A nanobody against a DUF2218 domain-containing protein from Micromonosporaceae

Target sequence, possibly one domain of the protein: MPTTTATVRTDRPERYIKQLVSHMGRKIPAELATDGTGTLRFPTGGRVTLTPTDGALILLADATDAAGLAAAEDVVARHLIRFAAHEQLTVTWRPVGVDADAEDPR

Starting nanobody (VHH): QVQLQESGGGLVEAGGSLRLSCLGSGLIAYIVKMGWFRQAPGKEREFVASILPPSGRTNYADSVKGRFTISRDNAKNTVYLQMSSLKPEDTAVYYCAGRLSEGRAVWGQGTQVTVSS

Backbone model:
Amino acid sequence: MPTTTATVRTDRPERYIKQLVSHMGRKIPAELATDGTGTLRFPTGGRVTLTPTDGALILLADATDAAGLAAAEDVVARHLIRFAAHEQLTVTWRPVGVDADAEDPR
Amino acid sequence: QVQLQESGGGLVEAGGSLRLSCLGSGLIAYIVKMGWFRQAPGKEREFVASILPPSGRTNYADSVKGRFTISRDNAKNTVYLQMSSLKPEDTAVYYCAGRLSEGRAVWGQGTQVTVSS
């Protein structure tokens, strides 16, 4: 199962999570937990979890295949960038633990 | 700023059970994957099990499927490895590891598991 992550630097991670969950919840299953963590489930098989930290928003995306992963990544990144137009957020995805390196947790 | 500490290792007879714990401290929200690795004397470190903390999705090495279970207690920032039906071949130092969102791995110091026949 392909998995990627992005660290989005922002002083307002909780705000953007709430905004994204509220917006997407009109169209797809979306949940906001009491600890501030958001979860989005895409019909194309992707899932994105949004975790607030002090100064950053941590994104974790996984999907059943590469196409579903790319679709979920694109939707989340486009919406965050639009919501934070005044802040110019950067979303850069990187693979999580998928390689032949013996040091890498699978 | 992220630290991992294993506990729960020891000596156990073949066929027995043992539960390992990995306590995370510091900036643990940056951890996107947690896992267990093991290294027997003279061998390379090998993957045992992993969990994606937000989704709960798990993965296991073939050699431990059906015998070991990885789980997470979100409230305690702790990941567990429940080991059952232990074999002498499971004897190793077990390491907890975390993959940070930035790509870096963080390792614990290891805990010894010894399975006697």

The site was a face of the target's strands, where I58 and L60 lay among threonines and charged residues, flanked by a loop bearing R94 and V96. The binder approached it with all three CDR loops. Residues are numbered sequentially along each chain, not by an antibody scheme, and belong to the binder unless assigned to the target.

Nothing was measured in a laboratory: every structure and outcome was computed. Each variant was made from, and compared with, the best design so far, called the working design.

1. S50R and N59R replaced CDR2 residues that had no lasting contact with the target. They left the binder's predicted hold looser than that of the starting design. No reliable pose emerged, so the contacts offered no explanation.

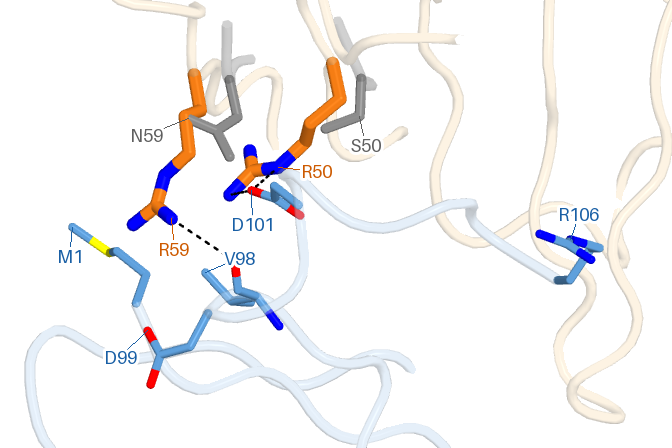
S50R and N59R near target M1, V98, D99 and D101, with old side chains gray, new ones orange and target residues blue. The close-ups each come from a single predicted structure, whose polar contacts are dashed; the text goes by what most predictions agree on, which may be fewer bonds.

2. Y30G removed a CDR1 ring that lay against target T53 and I58 and hydrogen-bonded to the threonine, while R99K altered a CDR3 salt bridge to target D104. In a word, the prediction was worse. The binder could not be placed with confidence. Lysine kept the charge, so the missing ring was a plausible but unproven cause.

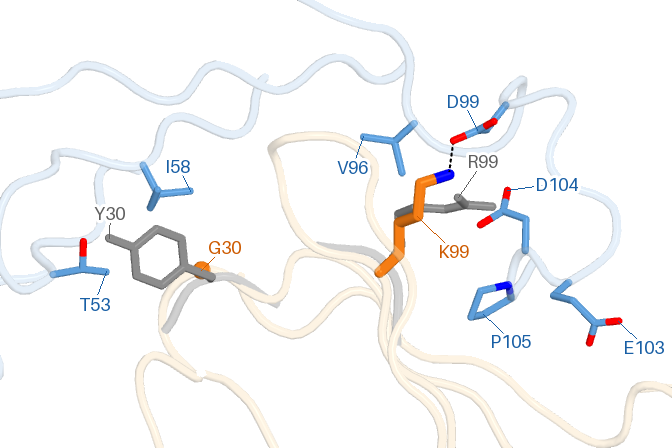
Y30G and R99K with target T53, I58 and D104.

3. Y30F removed the hydroxyl from the same ring, and K33D reversed the charge of a CDR1 residue touching target V96 and the backbone of target G97. Binding was predicted to worsen greatly, and no dependable pose remained. Aspartate probably could replace neither lysine's long carbon chain nor its hydrogen-bond donor.

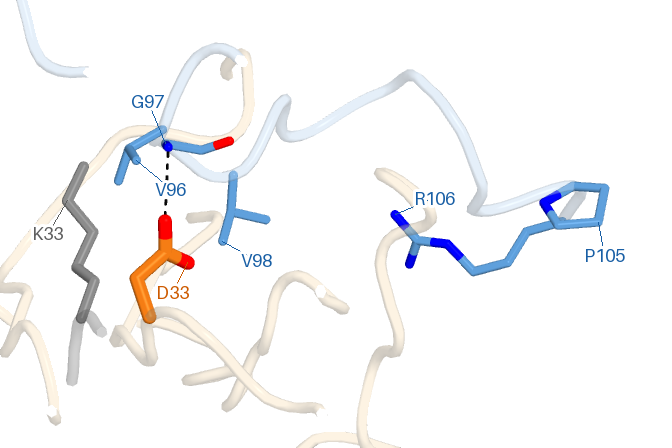
K33D with target V96, G97 and V98.

4. S55L enlarged a CDR2 serine that only grazed target R47 and D62, and R99D reversed the charge paired with target D104. The modelled hold became far tighter, and this variant became the working design. L55 nestled against target R47, T49, L60 and D62, while D99 had no steady partner. Y30 moved its hydrogen bond from target T53 to target R9, V32 reached target T5, and L100 replaced E102 in a backbone hydrogen bond to target R94. Leucine plausibly buried surface that serine had left open, although the gain belonged to the pair.

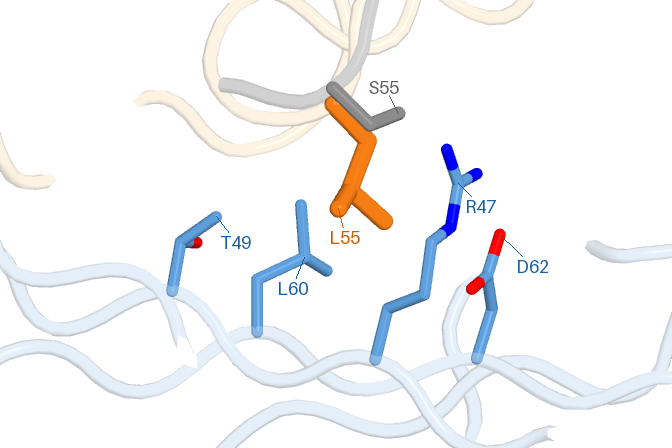
S55L with target R47, T49, L60 and D62.

5. L27I changed a CDR1 residue that brushed target T53. R57Q neutralized a CDR2 arginine that now touched target M1, hydrogen-bonded to target T3 and formed a salt bridge with target D62, despite the like charge of target R47 nearby. The computed verdict was far worse. I27 remained marginal, and Q57 kept only the methionine contact, suggesting that arginine's polar bonds outweighed the repulsion.

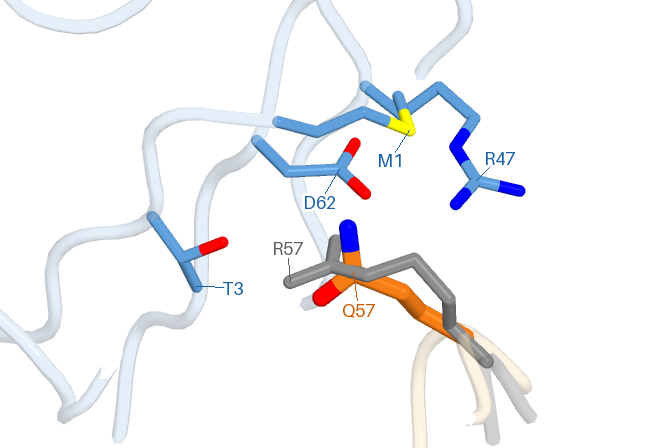
R57Q with target M1, T3, R47 and D62.

6. L55F put a ring in the leucine's place against target R47, T49, L60 and D62, and E102G removed a CDR3 salt bridge to target R9. Predicted binding worsened. F55 retained those neighbours and added target A61, whereas G102 scarcely met the target. The lost charge pair was the more visible cost, though the ring may also have fitted less well.

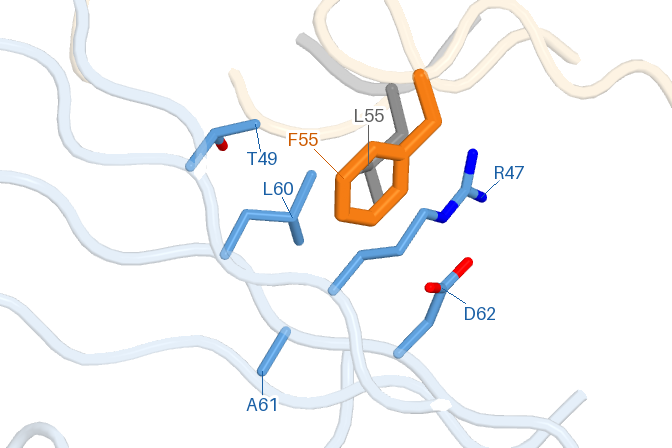
L55F with target R47, T49, L60, A61 and D62.

7. Y30E replaced the tyrosine that bonded to target R9 and rested on target T53 and I58, while L55S restored serine at the CDR2 packing site. The predicted hold was far looser, with no trustworthy pose. Glutamate might have complemented the arginine, but both substitutions surrendered nonpolar surface that probably helped seat the binder.

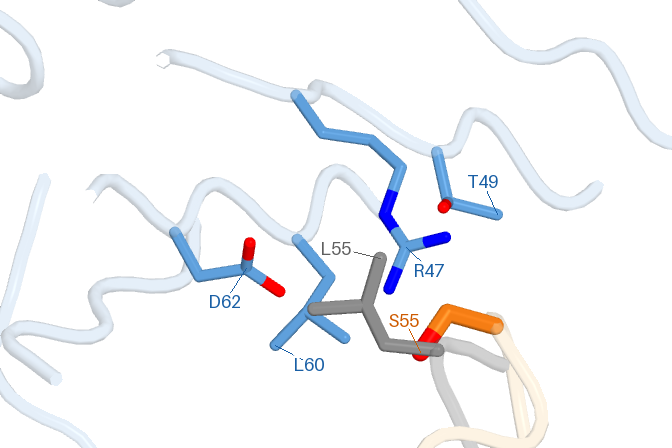
L55S with target R47, T49, L60 and D62.

8. L100I and S101N altered CDR3, where both residues hydrogen-bonded to target R94 through their backbones. The serine also bonded to target T7 and touched target T5 and I58. The prediction came out far worse. I100 preserved its bond, but N101 made only glancing contacts, suggesting that asparagine was too large for the serine's niche.

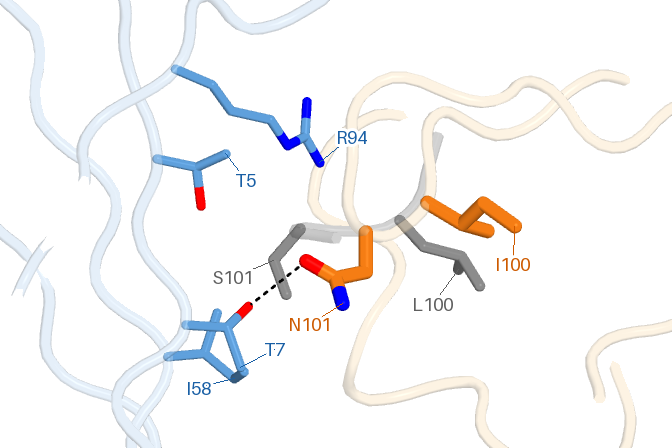
L100I and S101N with target T5, T7, I58 and R94.

9. Y30G removed the ring from target R9, T53 and I58, and L55I moved the branch point of the leucine that covered target T49 and its neighbours. Binding was expected to weaken. G30 made little contact, and I55 kept target R47 and L60 but lost target T49 and D62. New hydrogen bonds from S101 to target T5 and A6 apparently did not repay the lost packing.

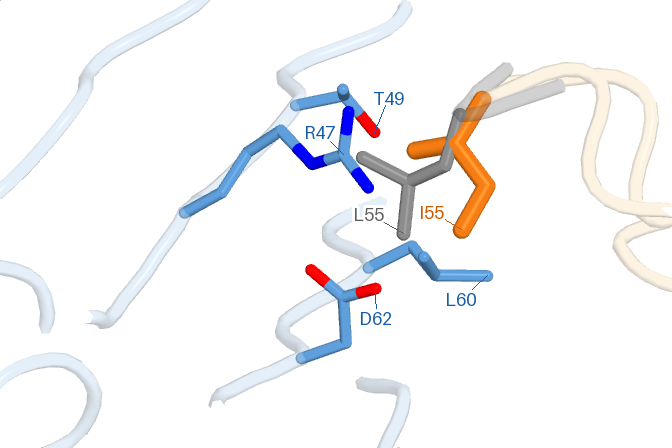
L55I with target R47, T49, L60 and D62.

10. K33S shortened the lysine reaching target V96 and G97, and R57L replaced the arginine bonded to target T3 and D62. The modelled hold loosened. S33 barely reached its former partners, and L57 merely leaned on target D62. The pose shifted, with L52 gaining target T3 and L60 but Y30 losing its bond to target R9. Both long, basic side chains may have helped to position the binder.

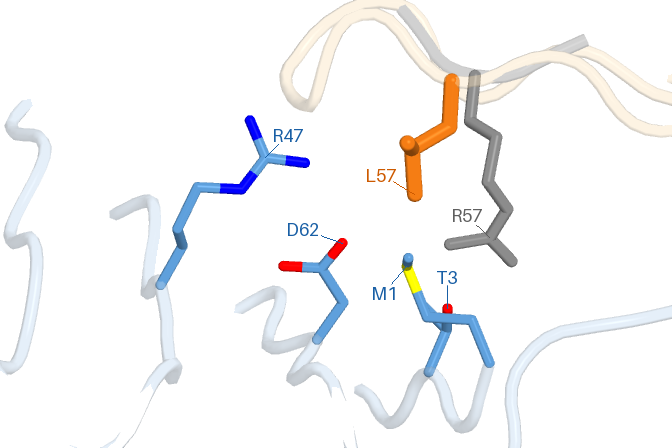
R57L with target M1, T3, R47 and D62.

11. A29G trimmed a CDR1 contact with target T53, and V32T introduced a hydroxyl where valine sat among target T5, L60 and V96. In a word, the computed result was worse. G29 only skimmed the surface, and T32 retained target L60 alone. Since threonine and valine are similar in size, polarity may have counted against this substitution.

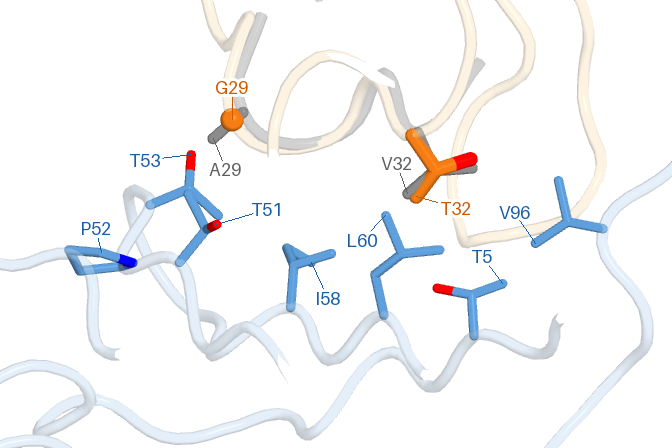
A29G and V32T with target T5, T53, L60 and V96.

12. K33V replaced the lysine beside target V96 and G97, and L55S again withdrew the leucine from target R47, T49, L60 and D62. Predicted binding fell sharply, and no convincing pose was found. The resemblance to variant 7 pointed toward the leucine, though neither variant changed it alone.

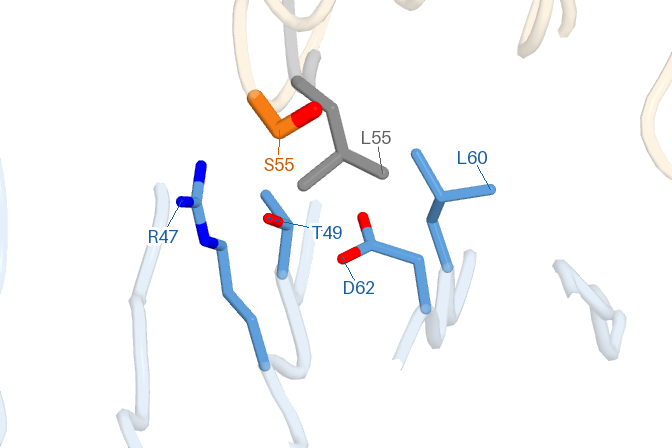
L55S beside target R47, T49, L60 and D62.

13. L100F enlarged a residue whose backbone bonded to target R94, and E102D shortened the acid paired with target R9. The predicted hold was looser. F100 kept its bond, but D102 formed no salt bridge, and Y30 also left target R9 for target T53. The same charge on a shorter side chain seemingly lacked the reach.

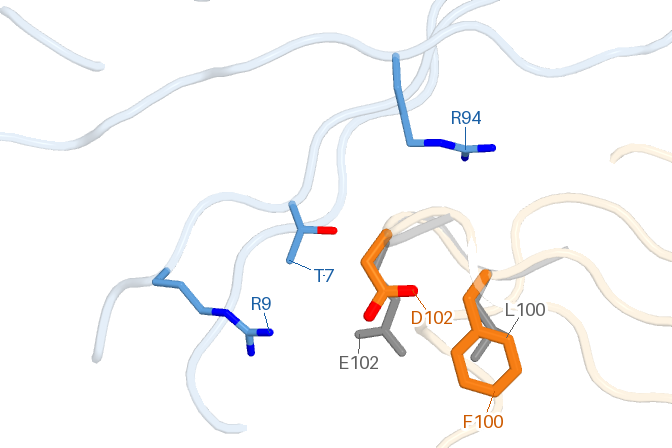
L100F and E102D with target T7, R9 and R94.

14. P54D replaced a CDR2 proline resting on target T49 and L60, together with L100F at the backbone contact to target R94. The modelled verdict was worse. F100 again kept its bond, while D54 stayed on target T49, hydrogen-bonded to target T51 and left target L60. A charge may have been costly to bury here, but the phenylalanine could also have been responsible.

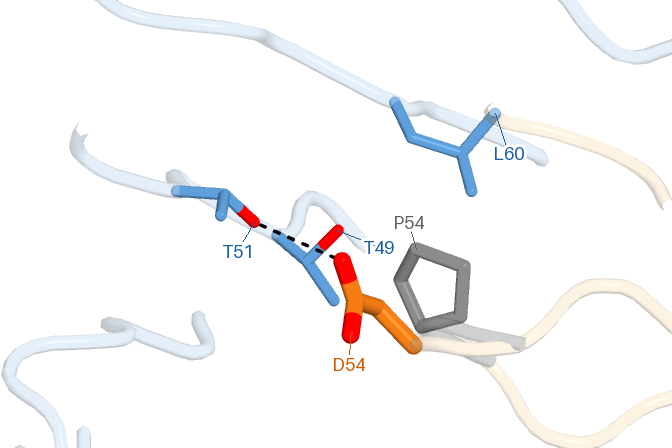
P54D with target T49, T51 and L60.

15. V32F enlarged the valine among target T5, L60 and V96, and L100D placed an acid at the backbone contact to target R94. Binding was predicted to deteriorate greatly, and the pose became uncertain. The ring may have crowded a valine-sized space, or the aspartate may have disturbed CDR3.

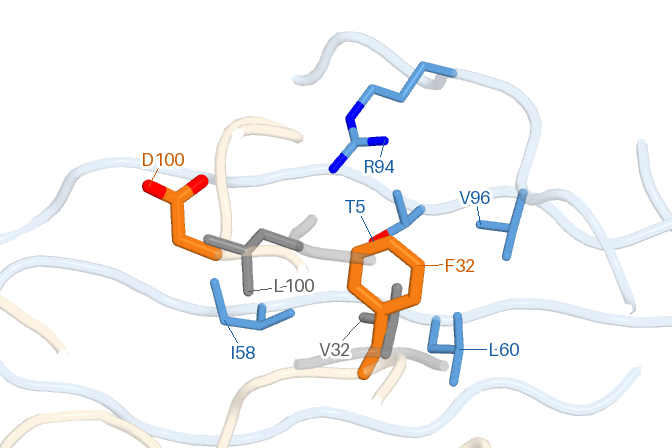
V32F and L100D with target T5, L60, R94 and V96.

16. L27G and A29V changed CDR1 residues beside target T53, which the leucine brushed and the alanine rested on. They left the predicted hold about as it was, and the working design was retained. Neither new residue made steady contact. In a shifted pose, gains such as Y30 on target T51 and L52 on target L60 may have offset losses at target T5 and R9.

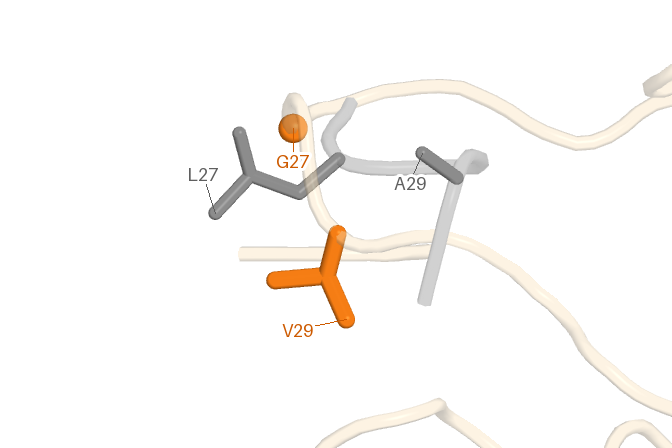
L27G and A29V, with the old binder laid onto the new pose and no target residue close enough to draw.

17. L100D, at the backbone contact to target R94, was paired with G103W, at a CDR3 glycine that grazed the same arginine. The prediction was far worse, with no credible pose. As in variant 15, an acid near that arginine brought no evident benefit, although tryptophan could itself have obstructed the loop.

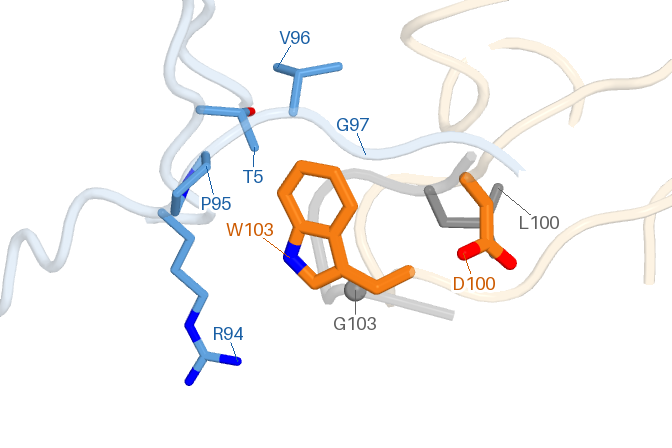
L100D and G103W with target T5, R94, P95 and V96.

18. A29M lengthened the residue on target T53, and R57T shortened the arginine spanning target M1, T3 and D62. Computed binding worsened. M29 kept its contact, while T57 exchanged the arginine's partners for a hydrogen bond to target R47. As with glutamine and leucine, the missing salt bridge was a likely cost.

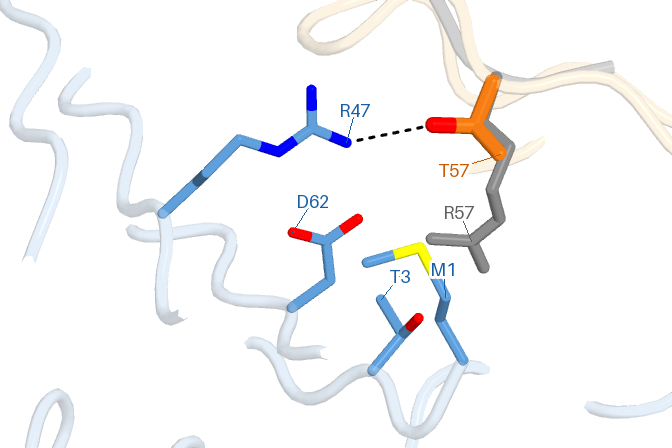
R57T with target M1, T3, R47 and D62.

19. L27N changed the leucine that brushed target T53, and P54T replaced the proline on target T49 and L60. The predicted hold tightened, and both substitutions entered the working design. N27 had no lasting contact, while T54 packed against target T49 and hydrogen-bonded to it. L55 gained a backbone bond to target R47 and contact with target A61, and framework F47 met target D101. Unlike aspartate, threonine offered a hydrogen bond without a charge, which may have helped, though its effect was not isolated.

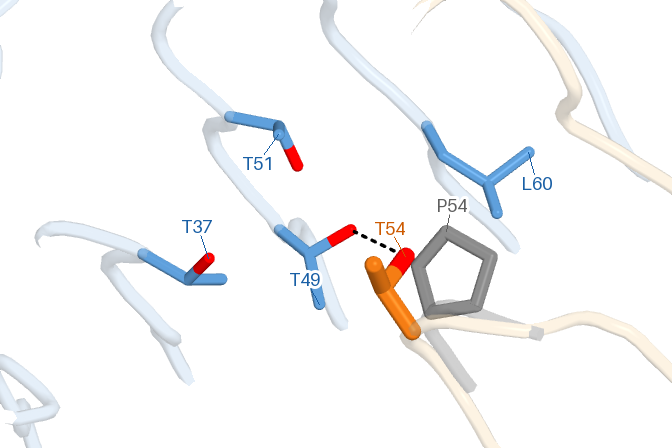
P54T with target T37, T49, T51 and L60.

The best design carried L27N, P54T, S55L and R99D. It had a confidently modelled interface and was predicted to bind far better than the starting design.

Final sequence: QVQLQESGGGLVEAGGSLRLSCLGSGNIAYIVKMGWFRQAPGKEREFVASILPTLGRTNYADSVKGRFTISRDNAKNTVYLQMSSLKPEDTAVYYCAGDLSEGRAVWGQGTQVTVSS

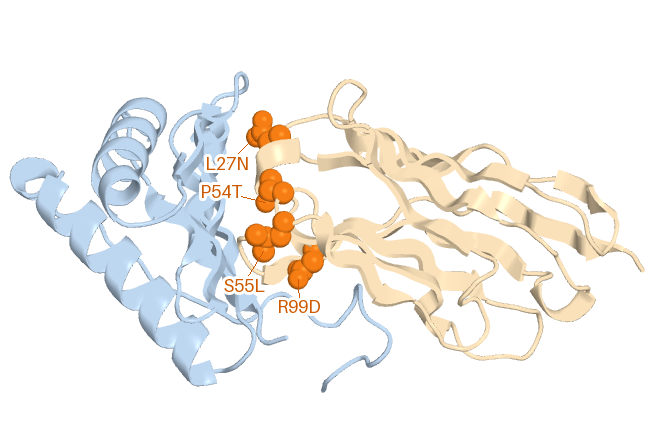
The final complex, with the target pale blue, the binder pale orange and the side chains that differ from the start as orange spheres.

Because substitutions came in pairs, the preferences at single positions remained inferences. The predictions favored nonpolar cover for the strand face: leucine at 55 and valine at 32 around target L60, and tyrosine at 30 on target T53 and I58. They favored small hydroxyl side chains against the target's threonines, with T54 meeting target T49 and S101 meeting target T7.

Around this core, they favored complementary charges with sufficient reach. In the final model, R57 paired with target D62, K33 with target D101 and D99 with target R94, which also bonded to the backbone of L100 and S101. Glutamate at 102 fared better than glycine or aspartate, although its salt bridge was not among the final contacts. Position 27 appeared tolerant. The predictions argued against stripping bulk from 30 or 55, shortening the basic residues at 33 and 57, enlarging 32 or 101, and placing an acid at 54 or 100.